Mutating a minibinder against a Comamonas FimV family protein

The target was a FimV family protein from Comamonas, possibly just one domain of it: MHRWKLSALAAAAFVSVALAPTDAAALALGPIRIQSALGENLRAEIAIPQITAAEMNSLSVQIAAPEVFRAQGMDYSSAARSVQVSLQRNPDGTASLRLSSNTPINEPFVDLVIDSQWSTGNLVRTYTLLLDPPASQRRTAPAPT

The starting design was a helical minibinder of 63 residues: PPFFESEEDLRYYLRYPEFRRLYRQYRRRFRYYRRQIPPGERRRFRRRFYRALSQEFYQRFLQ

The two are predicted to dock like this:
């Protein structure tokens, strides 16, 4: 009886420790999904698949300062200056970043540097976006049916 | 930093189905924009295209 209880507790504890990666659990920005085309105001979303409540409550996220762009070897474009980042809280406990601009983006490539900070860490992440062709071109190419 | 910026690297990665799907999406955009790029800037445009493609592939499949 006692030997079996110790084996079950040891296996459970070992499995829990082995399956709880500390570095992999650190907040990380996932892939970007671009929802807008060239000539539109930017709309995009970055996934944050794992985030704790403490991280979410302390998270500050923005487009990085121009000197950070230069440190990453990227140009701080007028497109990047026009982008705003906001935290979205999903019902399933995950989060995402909504990226938007107040002006149309007329360049096919957009370099973005996301600077984020929370109570226990910080992260700088880069994205190079290639925008889809304008919506008017897509309507022109396919004939109306 | 991109892990490839050449057509030789592209040929190697086209062996992977995940990469082929992503490449087709990027190639459509590249062909559309290439018509609008001045001839003297097409090499720079192509390098940025490969950088964007390799960064997205790395982010989705290799990190």
């Amino acid at each position: 009886m006692h030997r079996w209880k110790l084996s079950a507790l040891a296996a459970a504890a070992f499995v829990s420790v082995a399956l709880a990666p500390t570095d992999a659990a650190a907040l990380a920005l996932g892939p970007i999904r671009i929802q807008s085309a060239l000539g539109e105001n930017l709309r995009a979303e970055i996934a944050i698949p794992q985030i704790t409540a403490a991280e979410m409550n302390s998270l500050s996220v923005q487009i990085a300062a121009p000197e950070v762009f230069r440190a990453q070897g990227m140009d701080y474009s007028s497109a990047a200056r026009s982008v705003q980042v906001s935290l979205q809280r999903n019902p399933d406990g995950t989060a995402s970043l909504r990226l938007s601009s107040n002006t149309p983006i007329n360049e096919p490539f957009v370099d973005l540097v996301i600077d984020s900070q929370w109570s226990t860490g910080n992260l700088v992440r880069t994205y190079t976006l290639l925008l889809d062709p304008p919506a008017s071109q897509r309507r022109t190419a396919p004939a109306p049916t | 930093p991109p892990f490839f910026e050449s057509e030789e690297d592209l040929r190697y990665y086209l062996r992977y189905p995940e990469f082929r799907r992503l490449y087709r999406q990027y190639r459509r955009r590249f062909r559309y924009y290439r018509r609008q790029i001045p001839p003297g800037e097409r090499r720079r445009f192509r390098r940025r295209f490969y950088r964007a493609l390799s960064q997205e592939f790395y982010q989705r499949f290799l990190q």

The site lay along the target's strands at residues 30–32, 109–111 and 125–130, together with neighbouring loops and the helical Q137. It mixed hydrophobic side chains, such as F109, Y127 and L130, with the charged D111, R125 and D132. All structures and effects described here came from computational prediction, and none was measured. Every mutation was in the binder, and each mutant was compared with its parent, the best design up to that point. Residues numbered above 63 belong to the target, as do lower ones only where I say so.

The first mutant was Y32->L + F45->M + F49->I + Q59->M, in helices 2 and 3. The starting design could not be placed reliably on the target, so these residues had no known partners. Carrying the four mutations, the binder was predicted to bind worse than the parent. It could not be placed either, leaving no contacts to explain the drop.

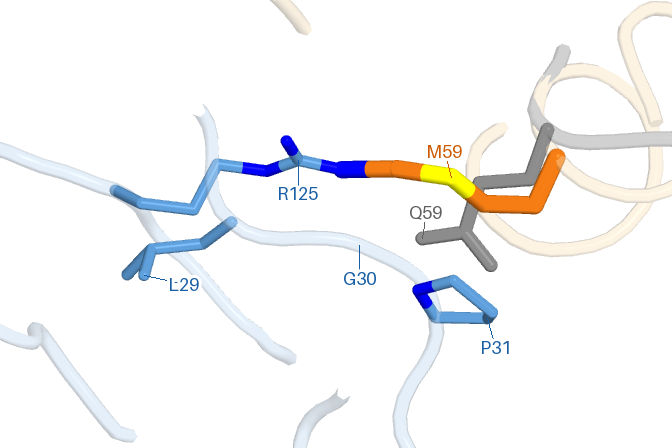
Q59->M near target L29, G30, P31 and R125, with the old side chain gray, the new one orange and target residues blue. In every panel, a dashed line is a polar contact in that particular model; the text goes by what most predictions agree on, which may be fewer bonds.

Next came Q55->S alone, in helix 3, again with no contacts to go on. With serine in place, the binder was predicted to outperform the parent, and it became the new parent. It now had a defined position, with S55 lying against T128 and hydrogen bonding to its backbone. A short hydroxyl side chain probably let the helix approach the strand closely while satisfying an exposed backbone group.

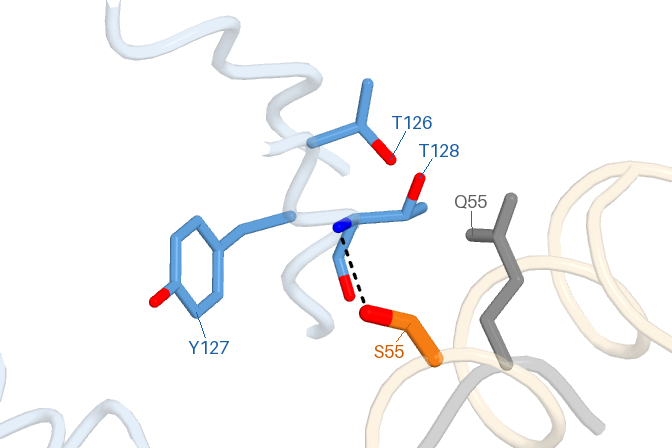
Q55->S beside target T126, Y127 and T128.

Y33->I + R48->H + A52->S + Y58->K followed. Y33, in helix 2, sat among target L38, P108, L130 and P133 and hydrogen bonded to the backbone of L131 and D132. In helix 3, R48 lay against F109 and formed a salt bridge with D111, A52 touched F109 and T128, and Y58 touched R125. If these went ahead, the parent was expected to remain by far the better binder. The mutant had no dependable placement. Losing both the tyrosine's hydrogen bonds and the salt bridge was a plausible cause, though the mutations could not be separated.

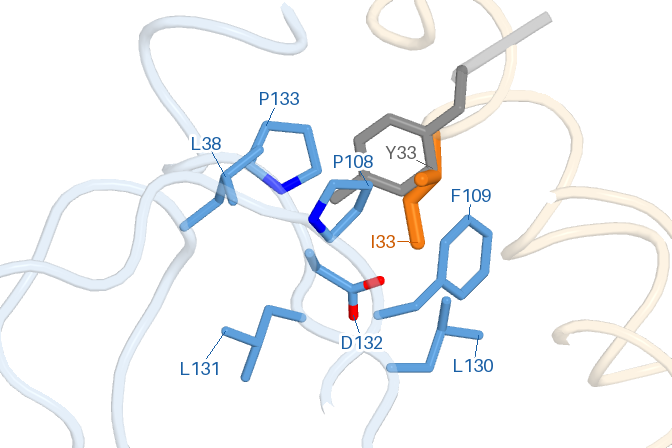
Y33->I among target L38, P108, L130, L131, D132 and P133.

R51->Q + Q59->N shortened two side chains in helix 3. R51 touched T128 and hydrogen bonded to the G73 backbone, while Q59 touched target P31 and Y127 and bonded to the backbone of target I32. Carrying this pair, the binder was predicted to bind far better, and both were kept. It shifted on the target, leaving Q51 just grazing T128, and N59 against Y127 with a hydrogen bond to R125. The shorter residues may have let the helix settle more comfortably along the strand.

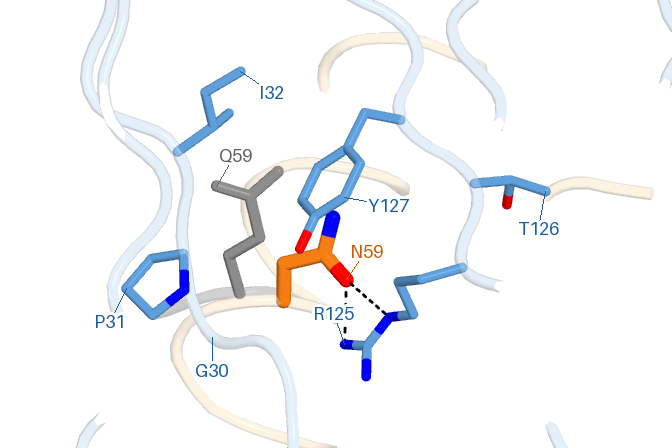
Q59->N near target P31, I32, R125 and Y127.

In F3->V + E8->R + R29->L + S54->A, only R29, in helix 2, had regular partners. It lay against L130 and D132, hydrogen bonding to the backbone of the former and forming a salt bridge with the latter. With these in place, the binder outperformed the parent in the prediction, and all four were carried forward. It moved again, and its L29 touched L130 and P133, while the other three stayed uninvolved. Hydrophobic contact may have more than repaid the lost salt bridge, but the leucine was not tested alone.

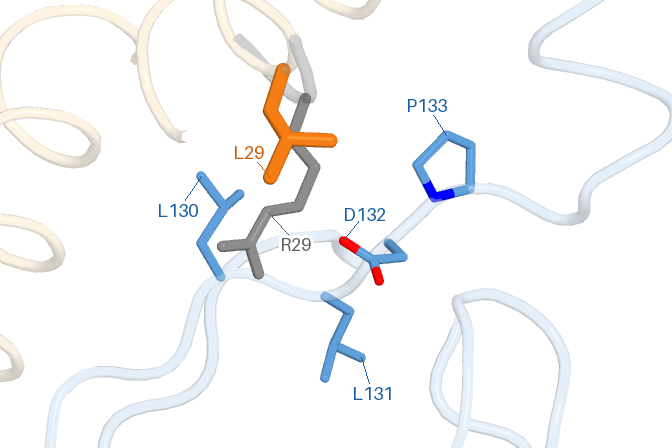
R29->L beside target L130, L131, D132 and P133.

S6->N altered a loop residue near the N-terminus that made no lasting contact. If it went ahead, the parent was predicted to be about matched, so S6 stayed. The asparagine found no partner either, as suited a mild polar exchange away from the site.

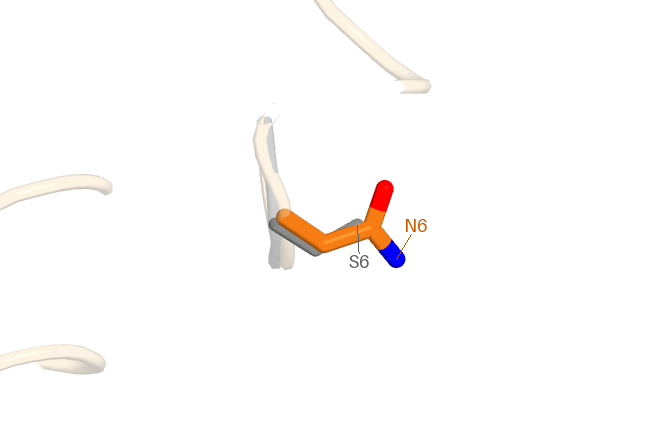
S6->N, with no target residue close enough to be drawn.

R48->Q changed only the arginine that lay against F109 and paired with D111. Carrying it, the binder was predicted to bind far worse than the parent, and its position became uncertain. Glutamine is polar but shorter and uncharged, so the likely loss was the salt bridge, perhaps along with arginine's favourable contact with an aromatic ring.

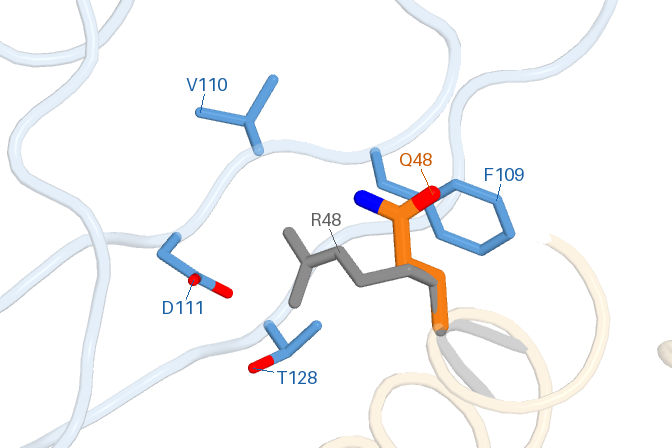
R48->Q near target F109, V110, D111 and T128.

P2->L + Y12->P + Y32->D + E56->D involved one interface residue, Y32, which rested on P133. With these in place, the binder was predicted to outperform the parent, and it took over that role. D32 still touched P133, and the other three made no regular contact. The binder shifted, bringing its L29 and Y33 against D132 and its F45 against P108. The gain may have come from this reseating, but no single mutation could be credited.

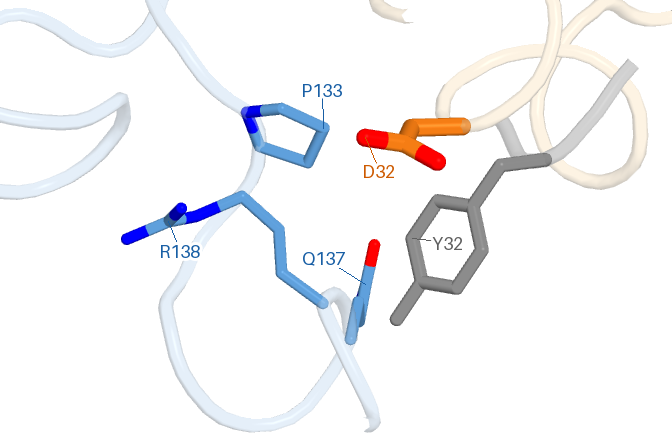
Y32->D near target P133, Q137 and R138.

Then came E5->D + L29->F + A52->S + N59->P. E5 had no partner, binder L29 touched L130 and D132, and A52 touched F109 and T128. N59 lay against R125 and Y127, hydrogen bonding to R125 and the T126 backbone. If these went ahead, the parent was expected to stay much the stronger binder. No reliable complex emerged. Proline could not reproduce the asparagine's hydrogen bonds and tends to disrupt helices, making it a natural suspect, though not the only one.

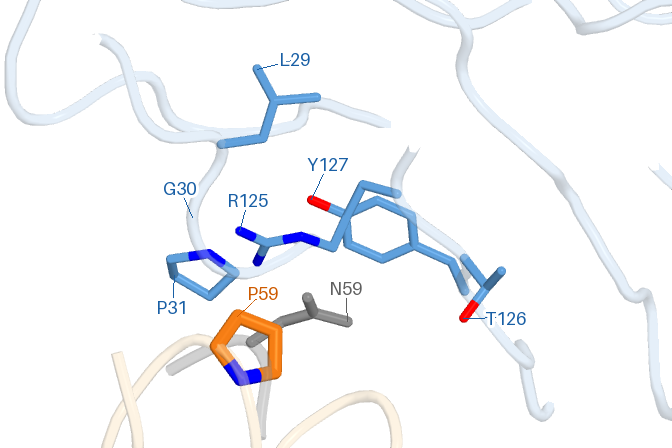
N59->P near target P31, R125, T126 and Y127.

L29->V + F45->L + F49->Y + S55->A changed the leucine beside L130 and D132, and three residues in helix 3. F45 touched P108 and F109, F49 brushed F109 and L130, and S55 bonded to the T128 backbone. Carrying these, the binder was predicted to bind far worse. It moved so that V29, L45, Y49 and Y26 all met F109, while A55 only grazed M74 and T128. Y33 lost L130, D132 and its bond to the L131 backbone. Extra contact with F109 apparently could not replace the backbone hydrogen bonds of S55 and Y33.

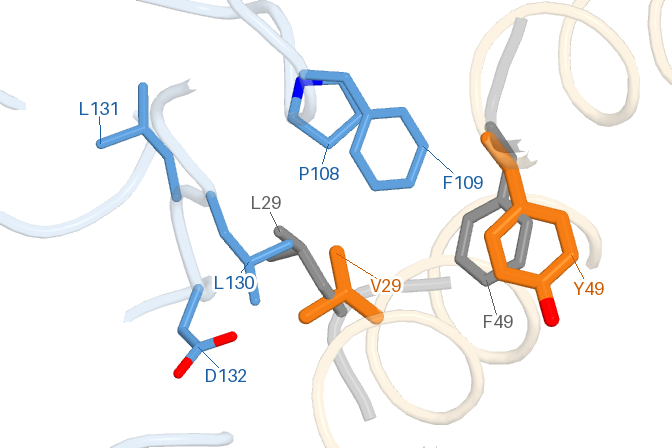
L29->V and F49->Y near target P108, F109, L130 and D132.

In E5->N + D32->Y + Q36->R + P38->G, the two loop residues had no partners, while D32 touched P133 and Q36 hydrogen bonded to Q137. With these in place, the binder was predicted to underperform the parent. Y32 kept P133 and Q51 closed on T128, but R36 engaged nothing. Contacts of Y33 with D132, F45 with P108 and N59 with R125 also lapsed. The missing bond to Q137 may have mattered, as may the added flexibility of glycine.

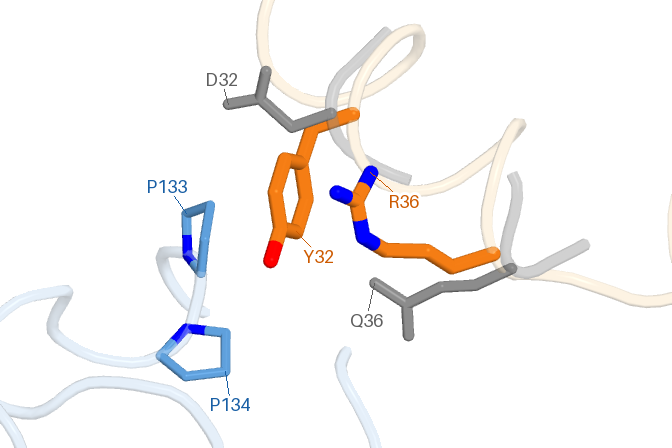
D32->Y and Q36->R near target P133 and P134.

P1->M + L29->P + R48->F + R60->Y replaced the free N-terminal residue, the leucine against L130 and D132, the arginine at F109 and D111, and R60, which touched target P31. If these went ahead, the parent was predicted to remain far superior. The mutant could not be positioned with any certainty. As with glutamine, position 48 had lost its charge, and a proline within helix 2 probably added to the damage.

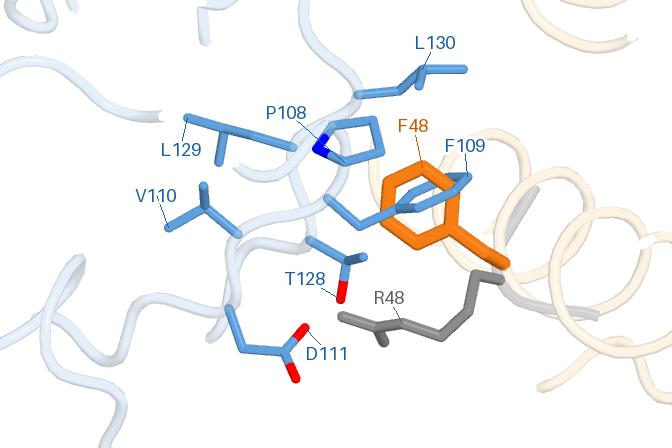
R48->F near target F109, D111, T128 and L130.

D32->Y + F61->Y changed the aspartate on P133 and a helix 3 residue with no partner. Carrying both, the binder was predicted to bind much like the parent, which was retained. Y32 touched P133 and hydrogen bonded to Q137, while Y61 stayed free. Binder L29 and Y33 lost D132, and F45 lost P108. Position 32 thus seemed to accept either residue, suggesting that the earlier drop with D32->Y owed more to its companion mutations.

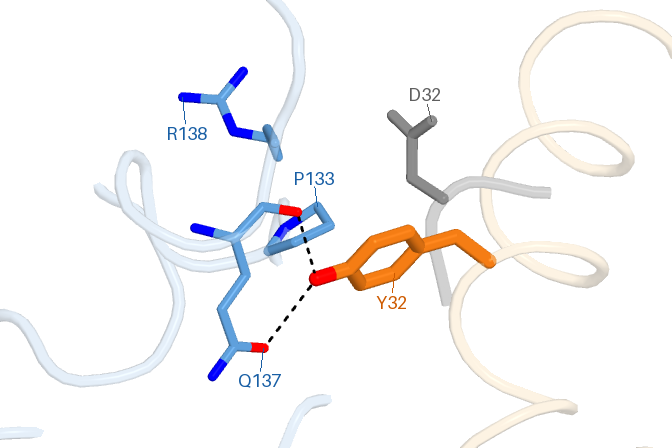
D32->Y near target P133, Q137 and R138.

P1->A + A52->V + N59->S + R60->H again changed the uninvolved first residue. A52 had touched F109 and T128, N59 had engaged R125 through Y127, and R60 had met target P31. With these in place, the binder was predicted to fall far short of the parent, and it had no trustworthy placement. Valine may have crowded the space that alanine occupied, and serine may have been too short for the asparagine's hydrogen bonds.

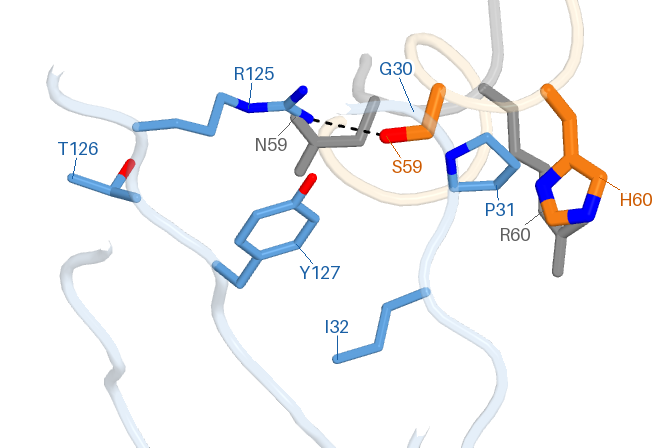
N59->S and R60->H near target P31, R125, T126 and Y127.

F45->H changed just the phenylalanine lying against P108 and F109. If it went ahead, the parent was expected to be the far better binder. The mutant shifted, and H45 only skimmed F109. A smaller, polar ring probably covered this hydrophobic patch poorly.

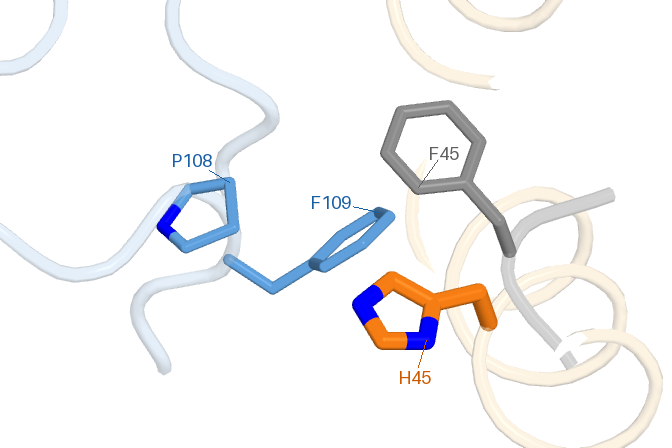
F45->H beside target P108 and F109.

In E5->R + Y33->A + A52->Q + S55->A, E5 had no partner, but Y33 lay among target L38, P108 and L130 through P133, bonding to the L131 backbone. A52 touched F109 and T128, and S55 bonded to the T128 backbone. Carrying these, the binder was predicted to bind far worse, with no settled position. The alanines removed a large ring and both backbone-binding hydroxyls, and glutamine may have been too bulky at 52.

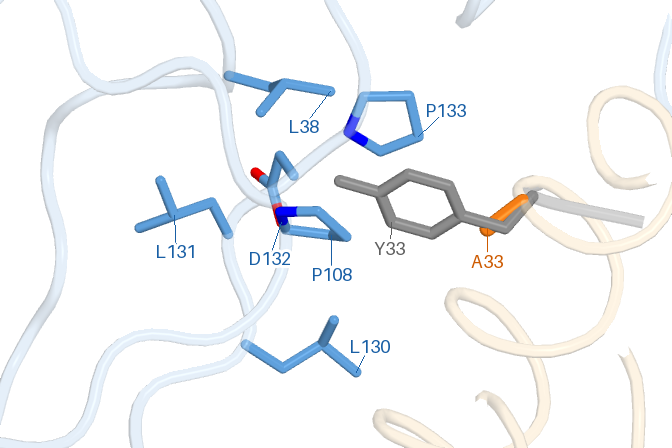
Y33->A among target L38, P108, L130, L131, D132 and P133.

L2->I + D32->H + Y33->R + Q51->D changed that same tyrosine, along with the unengaged L2, D32 on P133 and Q51, which grazed T128. With these in place, the binder was predicted to underperform the parent by a wide margin, and its placement was unresolved. Arginine, like isoleucine and alanine before it, lacked the ring and hydroxyl that seemed to suit this largely hydrophobic recess.

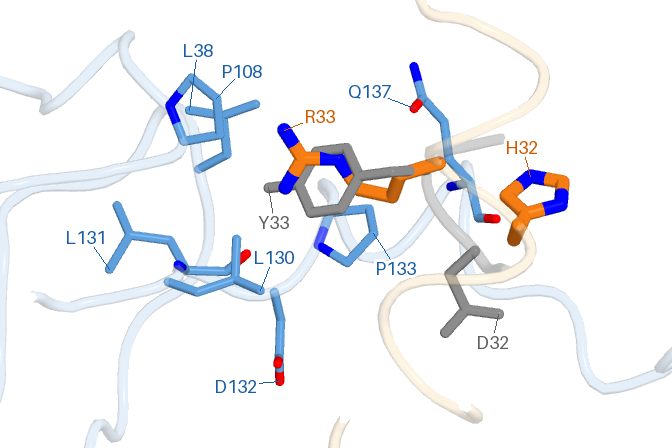
Y33->R and D32->H near target L38, P108, L130, D132 and P133.

Y26->R + L29->Y + D32->E + Q36->F ran along helix 2, where Y26 touched L130, L29 touched L130 and D132, D32 met P133 and Q36 bonded to Q137. If these went ahead, the parent was predicted to stay well in front. R26 and E32 kept the old partners, but Y29 left L130 for P133 and a hydrogen bond to D132, and F36 found nothing. The binder shifted, bringing F49 onto L130 but parting Y33 from D132, N59 from R125 and R60 from target P31. A new polar bond apparently did not offset the disturbance across both helices.

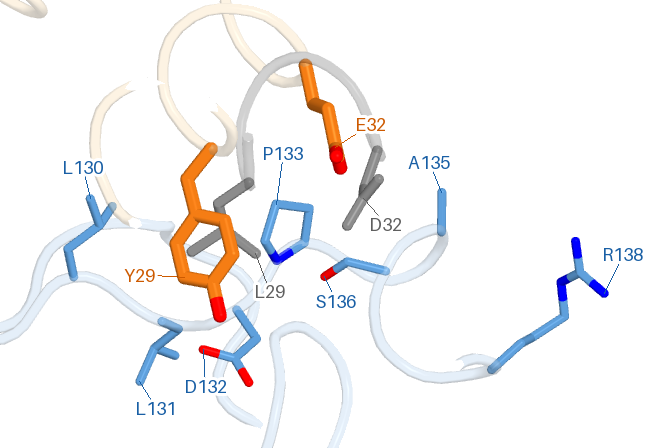
L29->Y and D32->E near target L130, D132, P133 and R138.

The best design overall was therefore the one completed by P2->L + Y12->P + Y32->D + E56->D, which also carried Q55->S, R51->Q + Q59->N and F3->V + E8->R + R29->L + S54->A. It had a well-defined modelled interface and was predicted to bind far better than the start: PLVFESERDLRPYLRYPEFRRLYRQYRRLFRDYRRQIPPGERRRFRRRFYQALASDFYNRFLQ

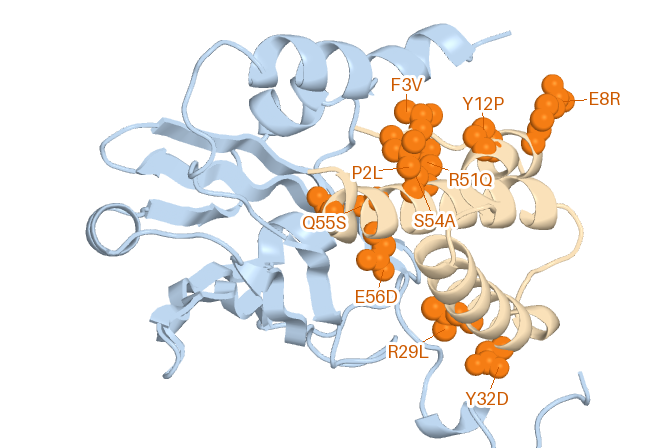
The final complex, with the target pale blue, the binder pale orange and side chains that differ from the start as orange spheres.

For this target, the predictions favored three helix 3 residues most clearly, each tested by a single mutation: phenylalanine at 45 against P108 and F109, arginine at 48 to pair with D111, and serine at 55 to bond to the T128 backbone. Mutants with several changes also pointed to tyrosine at 33 to fill the recess and reach the L131 backbone, leucine at 29 over L130, a small alanine at 52, asparagine at 59 for R125 and T126, and perhaps glutamine at 36 for Q137. Binder Y26 and R60 completed the interface, while 32 took aspartate or tyrosine and position 6 seemed tolerant. The predictions argued against removing the charge at 48 or putting a polar ring at 45 and, less directly, against enlarging 52, placing proline at 29 or 59, or giving up the hydroxyls at 33 and 55.